Edits to a minibinder against a Solirubrobacterales superoxide dismutase

The target is superoxide dismutase from a Solirubrobacterales bacterium.

Target sequence: MAGASVKVLAILRPRGASDVRAAIASHAVEELRALWQLYSQGTVREMYSPGGPGAILILETESPATAEALLEQLPLLANHVMALELIELRPFAALRMLFAEAGRD

Starting binder sequence: MSRRERLEERLLRRFARAMGGQDSAEEAEEYYRDFIRRKRGNDELSGLFFDVAEAMYEYFRDLFEWEERQRQ

Folding the sequences together gives this model.
Amino acid sequence: MAGASVKVLAILRPRGASDVRAAIASHAVEELRALWQLYSQGTVREMYSPGGPGAILILETESPATAEALLEQLPLLANHVMALELIELRPFAALRMLFAEAGRD
Amino acid sequence: MSRRERLEERLLRRFARAMGGQDSAEEAEEYYRDFIRRKRGNDELSGLFFDVAEAMYEYFRDLFEWEERQRQ
Repeated sequence: MAGASVKVLAILRPRGASDVRAAIASHAVEELRALWQLYSQGTVREMYSPGGPGAILILETESPATAEALLEQLPLLANHVMALELIELRPFAALRMLFAEAGRD
Repeated sequence: MSRRERLEERLLRRFARAMGGQDSAEEAEEYYRDFIRRKRGNDELSGLFFDVAEAMYEYFRDLFEWEERQRQ
């Protein structure tokens, strides 16, 4: 069903305060490969750096639970180097009011 | 996986490990510049290899800056 997907914001942040750089370094190649696979498949739509450790991802999946299951397989999440926060994204409701007013021409 | 891809992976693993072990952003930059200088002109290495190495360096550079901010 093509209309069943949801947009999910994923925020990856370090789980602890120490030794993060070495842990990231030890998993870096596998993490990039896994992220690239999700991106090339169209599951991860956008990837951003937050200007520090971690990542910000935009996904389209069947549900937030599906996104969680897929992302928990990433080496840095699977090895508890990073923690994951997921936020389901919905259309900004107030924007619809602007379109309704524009359509009154 | 091709012989070229296996070589690239080995070099990127070594590069990432070295970035994780640098003492400062300045040392990381010096390592990166030397790494690229030594690898430039190697016909077995793709443009993508160099793009990935640059992205890795930039990520670690940002990480050093973040670490420095945490000490203030």

All structures and changes in binding described here are computational predictions, not laboratory measurements.

1. With G20A and F60H, predicted affinity falls sharply relative to the starting design, which remains the incumbent, or best design so far. In that design, Gly20 in binder helix 1 hydrogen-bonds through its backbone to target Arg21, while Phe60 in helix 3 rests against target Arg21 and Ala25. The variant has no reliable binding pose. Alanine may restrict the backbone, or the more polar histidine may suit this surface poorly, but the effects cannot be separated.

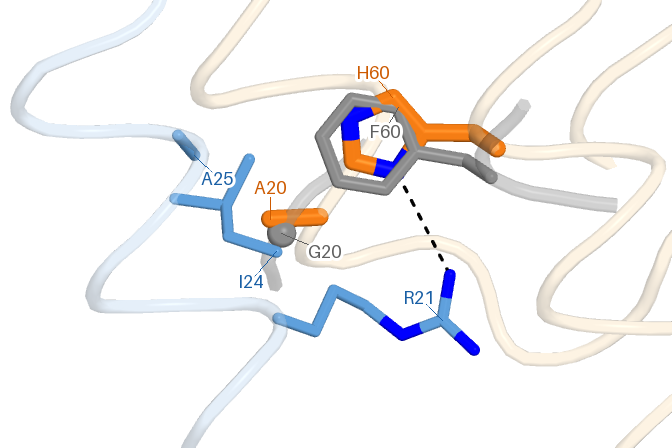
G20A and F60H near target Arg21, Ile24 and Ala25, with old side chains gray, new ones orange and target residues blue. Throughout, dashed lines are the polar contacts of just the one model drawn; the description keeps to bonds found in a majority of the models.

2. The variant with G21A and Q22L outperforms the incumbent in silico by a wide margin and replaces it. Binder position 21, in helix 1, only grazes target Arg21 as either glycine or alanine. The adjoining loop position 22 keeps its backbone hydrogen bond to that arginine. These unchanged contacts do not explain the gain. One possibility is that the edits steady the end of the helix and the loop, and both are carried forward.

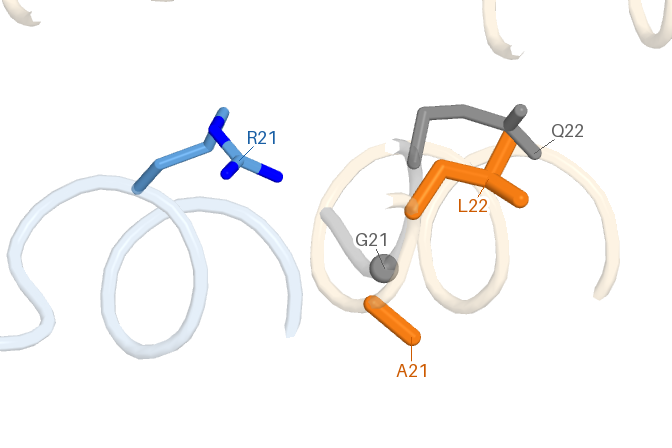
Q22L and G21A beside target Arg21.

3. Together, F64A and R69Q are predicted to destabilize the complex severely. In binder helix 3, Phe64 lies against target Arg21, which alanine hardly reaches, and Arg69 donates a hydrogen bond to the backbone of target Gly51, which glutamine does not maintain. Target Arg21 also loses its hydrogen bonds to the backbone of binder Met19 and Gly20 and its packing with binder Glu67. This suggests that the phenyl ring helps position the arginine for its other partners.

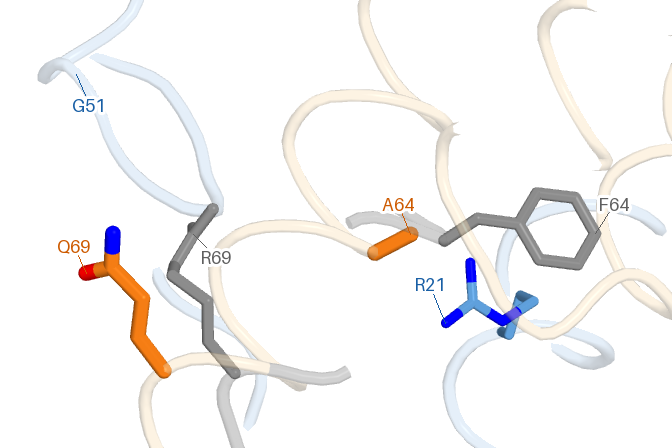
F64A and R69Q with target Arg21 and Gly51.

4. The pair L22F and E67K is far inferior by the score, and the variant cannot be placed on the target with confidence. In the incumbent, binder Glu67 in helix 3 lies along target Arg21 and forms a salt bridge with it. Lysine would turn that attraction into repulsion. Binder Leu22 bonds to the arginine through its backbone, which phenylalanine could also do in principle, although its bulk may disturb the loop.

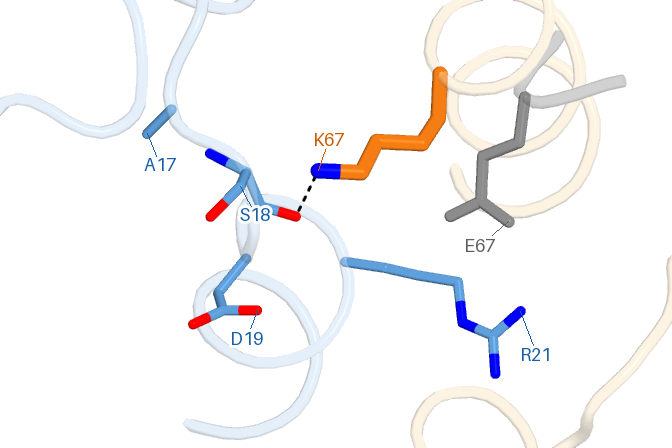
E67K near target Ala17, Ser18, Asp19 and Arg21.

5. Combining F60Q with E67R makes predicted affinity fall steeply. The incumbent's Phe60 covers target Arg21, Ile24 and Ala25, a helical patch that a flexible, polar glutamine would probably cover less well. Arginine at binder position 67 also replaces the salt bridge partner of target Arg21 with a like charge. No dependable pose emerges, and either edit could be responsible.

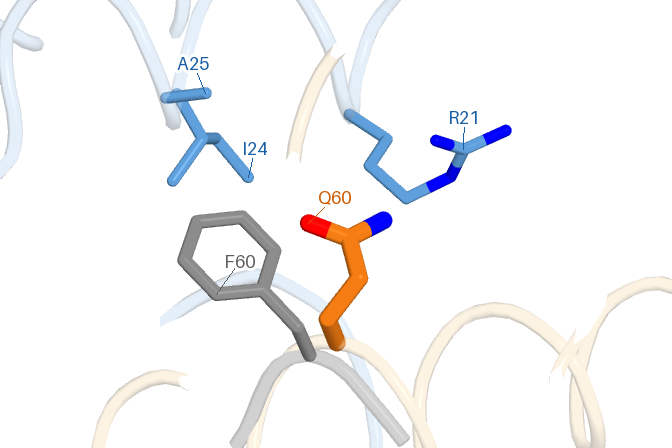
F60Q, with the variant laid onto the incumbent's pose, beside target Arg21, Ile24 and Ala25.

6. The edits F60Y and E67R give a variant that greatly underperforms in silico. Tyrosine preserves the ring that binder Phe60 sets against target Arg21, Ile24 and Ala25, adding only a hydroxyl, yet the binding pose is again unresolved. The charge reversal shared with the previous variant is the likelier cause, although the hydroxyl may also fit poorly.

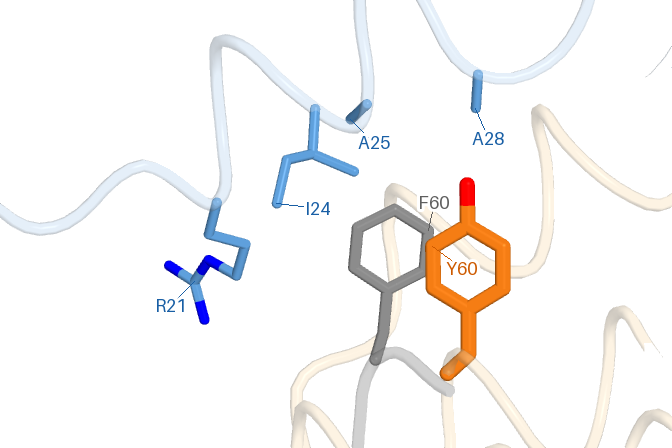
F60Y among target Arg21, Ile24, Ala25 and Ala28.

7. M19D with W66F is predicted to destabilize the complex greatly, leaving no trustworthy pose. In the incumbent, the backbone of Met19 in helix 1 hydrogen-bonds to target Arg21, and Trp66 in helix 3 lies over Gly52 and Pro53 of a target loop. Phenylalanine offers that loop less flat surface, and aspartate tends to weaken a helix near its C-terminal end. Either could account for the result.

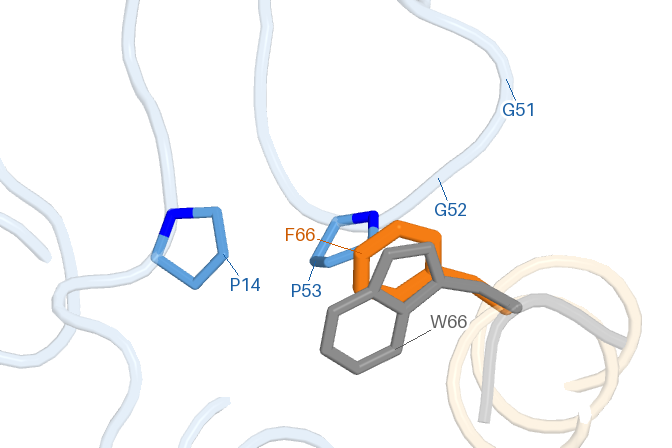
W66F, with the variant laid onto the incumbent's pose, near target Pro14, Gly51, Gly52 and Pro53.

8. For E9Y and F64Q, predicted affinity falls a long way. Glu9 in binder helix 1 touches target Val29 and forms a salt bridge with target Arg33, whereas tyrosine touches both but cannot pair charges. Glutamine at binder position 64 still meets target Arg21, though without an aromatic face. Since both positions stay in contact, the loss probably reflects the chemistry of the contacts.

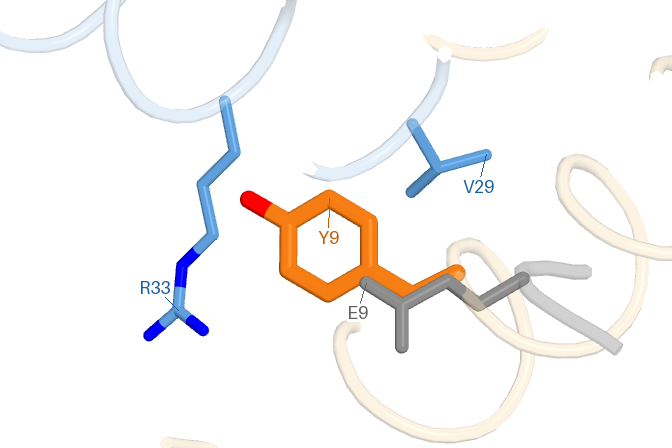
E9Y beside target Val29 and Arg33.

9. A21Q and R69N leave predicted affinity essentially unchanged, and neither is kept. Glutamine at binder position 21 brushes target Arg21 as lightly as alanine does. Asparagine is much shorter than binder Arg69 and gives up the hydrogen bond to the backbone of target Gly51. That bond therefore appears dispensable, which points to F64A as the more damaging edit in variant 3.

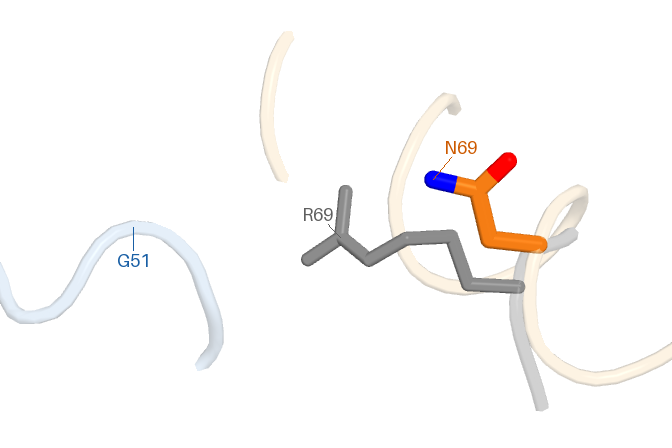
R69N near target Gly51.

10. A variant carrying L63I and E67A scores as far inferior to the incumbent. Leu63 in binder helix 3 sits between target Arg21 and Ile24 on one side and Gly52 and Pro53 on the other. Isoleucine keeps its size and nonpolar character, while alanine removes the salt bridge from binder Glu67 to target Arg21. No credible pose is found, suggesting that losing this acid may be costly even without charge reversal.

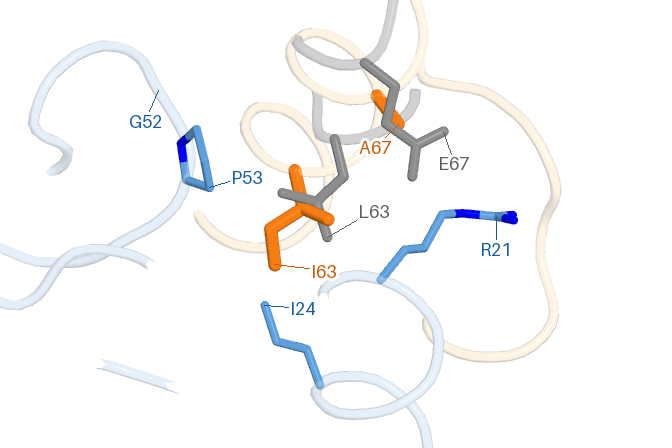
L63I and E67A with target Arg21, Ile24, Gly52 and Pro53.

11. Introducing L22Y and E67Y produces a variant that underperforms heavily in silico. Binder Tyr22 loses the backbone hydrogen bond to target Arg21. Binder Tyr67 leaves that arginine, hydrogen-bonds to target Asp19 and leans on Asp19 and Val20. The pose shifts, bringing binder Ala16 to target Ala28 and binder Leu48 to target Trp36, while binder Asp23 forms a salt bridge with target Arg21. These gains apparently fail to offset the arginine's lost interactions, which include those with binder Met19, Gly20 and Phe60.

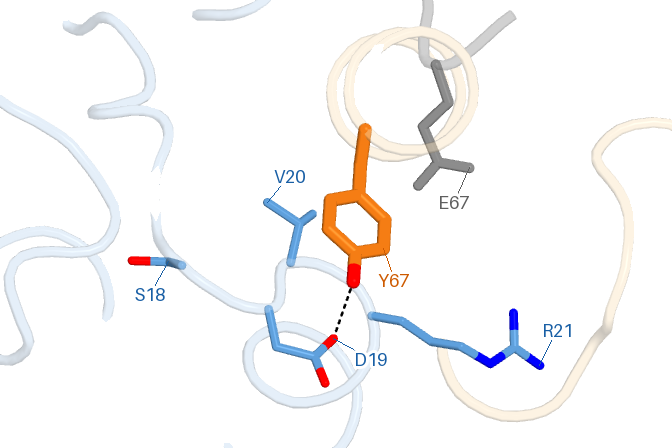
E67Y near target Ser18, Asp19, Val20 and Arg21.

12. With E9A and L12G, both in binder helix 1, the complex is predicted to be strongly destabilized. Alanine cannot reproduce the salt bridge from Glu9 to target Arg33 and offers less surface to target Val29. Binder Leu12 only skims that valine, but glycine could loosen the helix itself. The variant's pose is too uncertain to show which matters more.

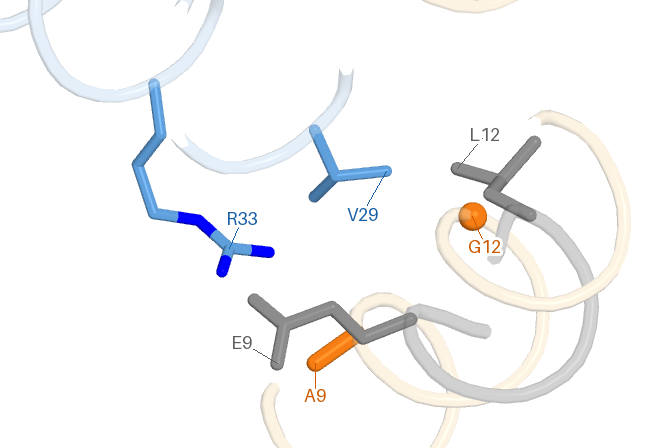
E9A and L12G near target Val29 and Arg33.

13. Under L12A and L63H, predicted affinity falls clearly. Binder position 12 keeps its marginal contact with target Val29. Binder His63 retains target Arg21 and Pro53 but exchanges Ile24 and Gly52 for Val20, and binder Met56 in helix 3 parts from target Leu32. A flat, polar imidazole probably fills this largely nonpolar site less well than an aliphatic side chain, although the shortened residue 12 may contribute.

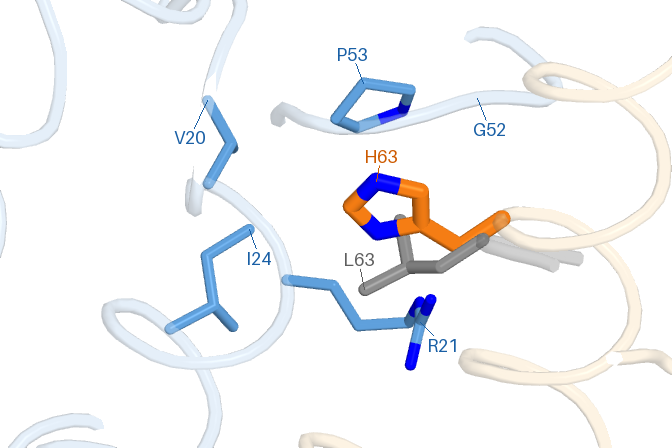
L63H among target Val20, Arg21, Ile24, Gly52 and Pro53.

14. The combination of F64L and E67Y is plainly inferior by the score. Binder Leu64 keeps contact with target Arg21 and adds Ile24. Binder Tyr67 hydrogen-bonds to target Asp19 and touches Asp19, Val20 and Arg21, but the salt bridge is gone. As in variant 11, the pose moves, here setting binder Leu12 against target Leu32 and Trp36 and binder Ala16 against target Val29. Binder Met19 and Phe60 lose their contacts with target Arg21, and binder Arg13 loses its salt bridge to target Glu30. The added nonpolar contact seems insufficient compensation.

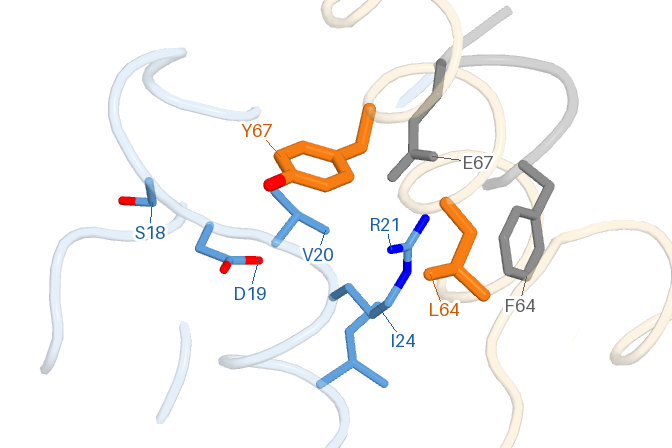
E67Y and F64L with target Ser18, Asp19, Val20, Arg21 and Ile24.

15. When R13H is paired with Y59I, predicted affinity falls markedly. In binder helix 1, His13 still touches target Val29 and avoids the like-charge approach of Arg13 to target Arg33, but the salt bridge to target Glu30 becomes a hydrogen bond. In helix 3, Tyr59 contacts target Ile24, whereas isoleucine meets Leu32. Binder Met56 gains target Ala28 and Val29, and binder Met19 loses its bond to target Arg21. The weaker charge pairing and the repacking may both contribute.

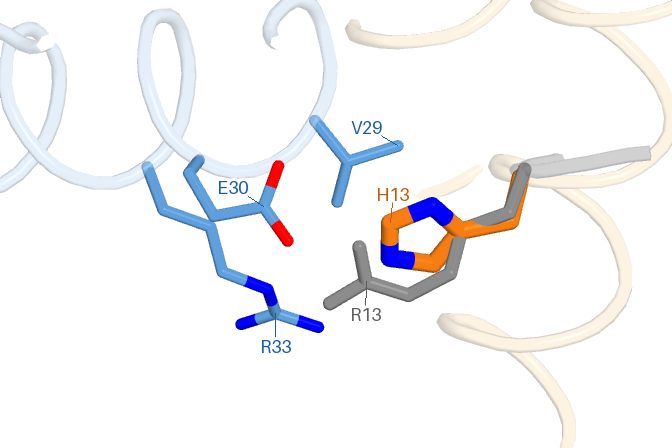
R13H beside target Val29, Glu30 and Arg33.

16. The variant bearing R13K and E67P underperforms drastically in silico and has no well-defined pose. Lysine retains the positive charge with which binder Arg13 engages target Glu30. Proline removes the salt bridge from binder Glu67 to target Arg21 and is likely to distort helix 3. It is the more plausible cause, so this variant says little about lysine.

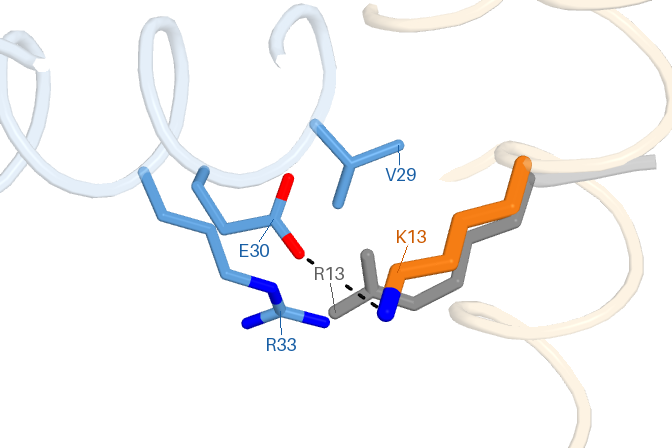
R13K near target Val29, Glu30 and Arg33.

17. With D23P and L63I, predicted affinity rises clearly, and the variant becomes the incumbent. Binder loop position 23 has no lasting target contact before or after, though proline may stiffen the loop beside Leu22. Binder Ile63 keeps target Arg21 and Pro53 while releasing Ile24 and Gly52, and neighboring binder Asp62 gains contact with target Gly51. Neither edit can be credited alone. Isoleucine is tolerated here, however, which implicates E67A in the outcome of variant 10.

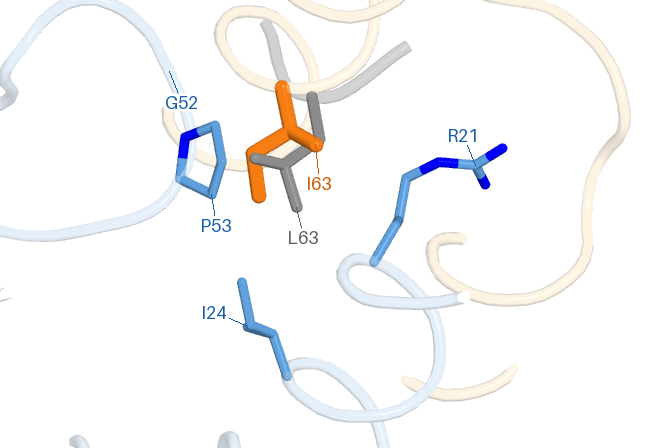
L63I among target Arg21, Ile24, Gly52 and Pro53.

18. The edits R10A and R37E perform about as well as the incumbent in silico and are not retained. Binder positions 10 in helix 1 and 37 in helix 2 make no persistent contact with the target in either form. Removing one positive charge and reversing another seems to matter little away from the interface.

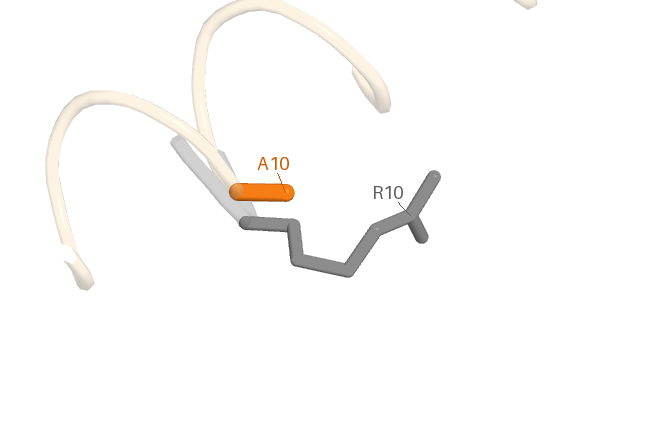
R10A, with no target residue close enough to be drawn.

19. M19W together with D62Y is predicted to destabilize the complex substantially, and no convincing pose remains. In the incumbent, Asp62 hydrogen-bonds to target Ser49 and sits against target Gly51, where tyrosine may be too large. Tryptophan at binder position 19 could displace the backbone that bonds to target Arg21. Their separate effects are unknown.

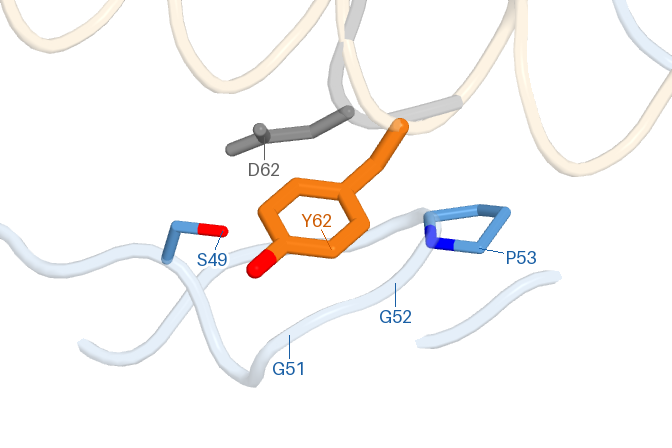
D62Y near target Ser49, Gly51, Gly52 and Pro53.

The best design overall is variant 17, which carries G21A, Q22L, D23P and L63I. It is far superior to the starting design by the score, and its interface is predicted with confidence.

Final binder sequence: MSRRERLEERLLRRFARAMGALPSAEEAEEYYRDFIRRKRGNDELSGLFFDVAEAMYEYFRDIFEWEERQRQ

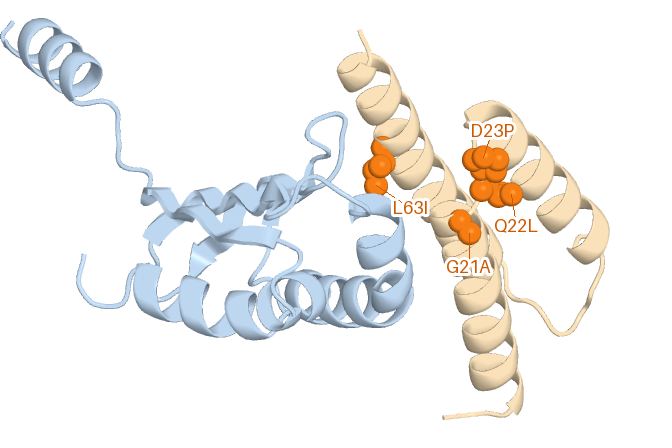
The final complex, with the target pale blue, the binder pale orange and side chains that differ from the start shown as orange spheres.

The predictions favor a binder that surrounds target Arg21, with backbone hydrogen bonds from positions 19, 20 and 22, phenyl rings at 60 and 64, an aliphatic side chain at 63 and glutamate at 67. Both gains include edits within binder residues 21 to 23 that add no contact of their own, suggesting that local backbone shape matters.

Along the target helix, the favored binder pairs Glu9 with target Arg33 and Arg13 with target Glu30, rests both on target Val29, and places nonpolar Met56 against target Leu32. At the target loop, it lays Trp66 over Gly52 and Pro53, with hydrogen bonds from binder Asp62 to target Ser49 and from binder Tyr59 to the backbone of target Gly54. Binder positions 10, 21, 37 and 69 appear more permissive.

Above all, the predictions argue against replacing binder Glu67, since every variant that does so underperforms. They also disfavor polar side chains at binder positions 60, 63 and 64, loss of the charges at 9 and 13, and large rings at 19, 22 or 62. Because every variant combines edits, these preferences for individual positions remain inferences.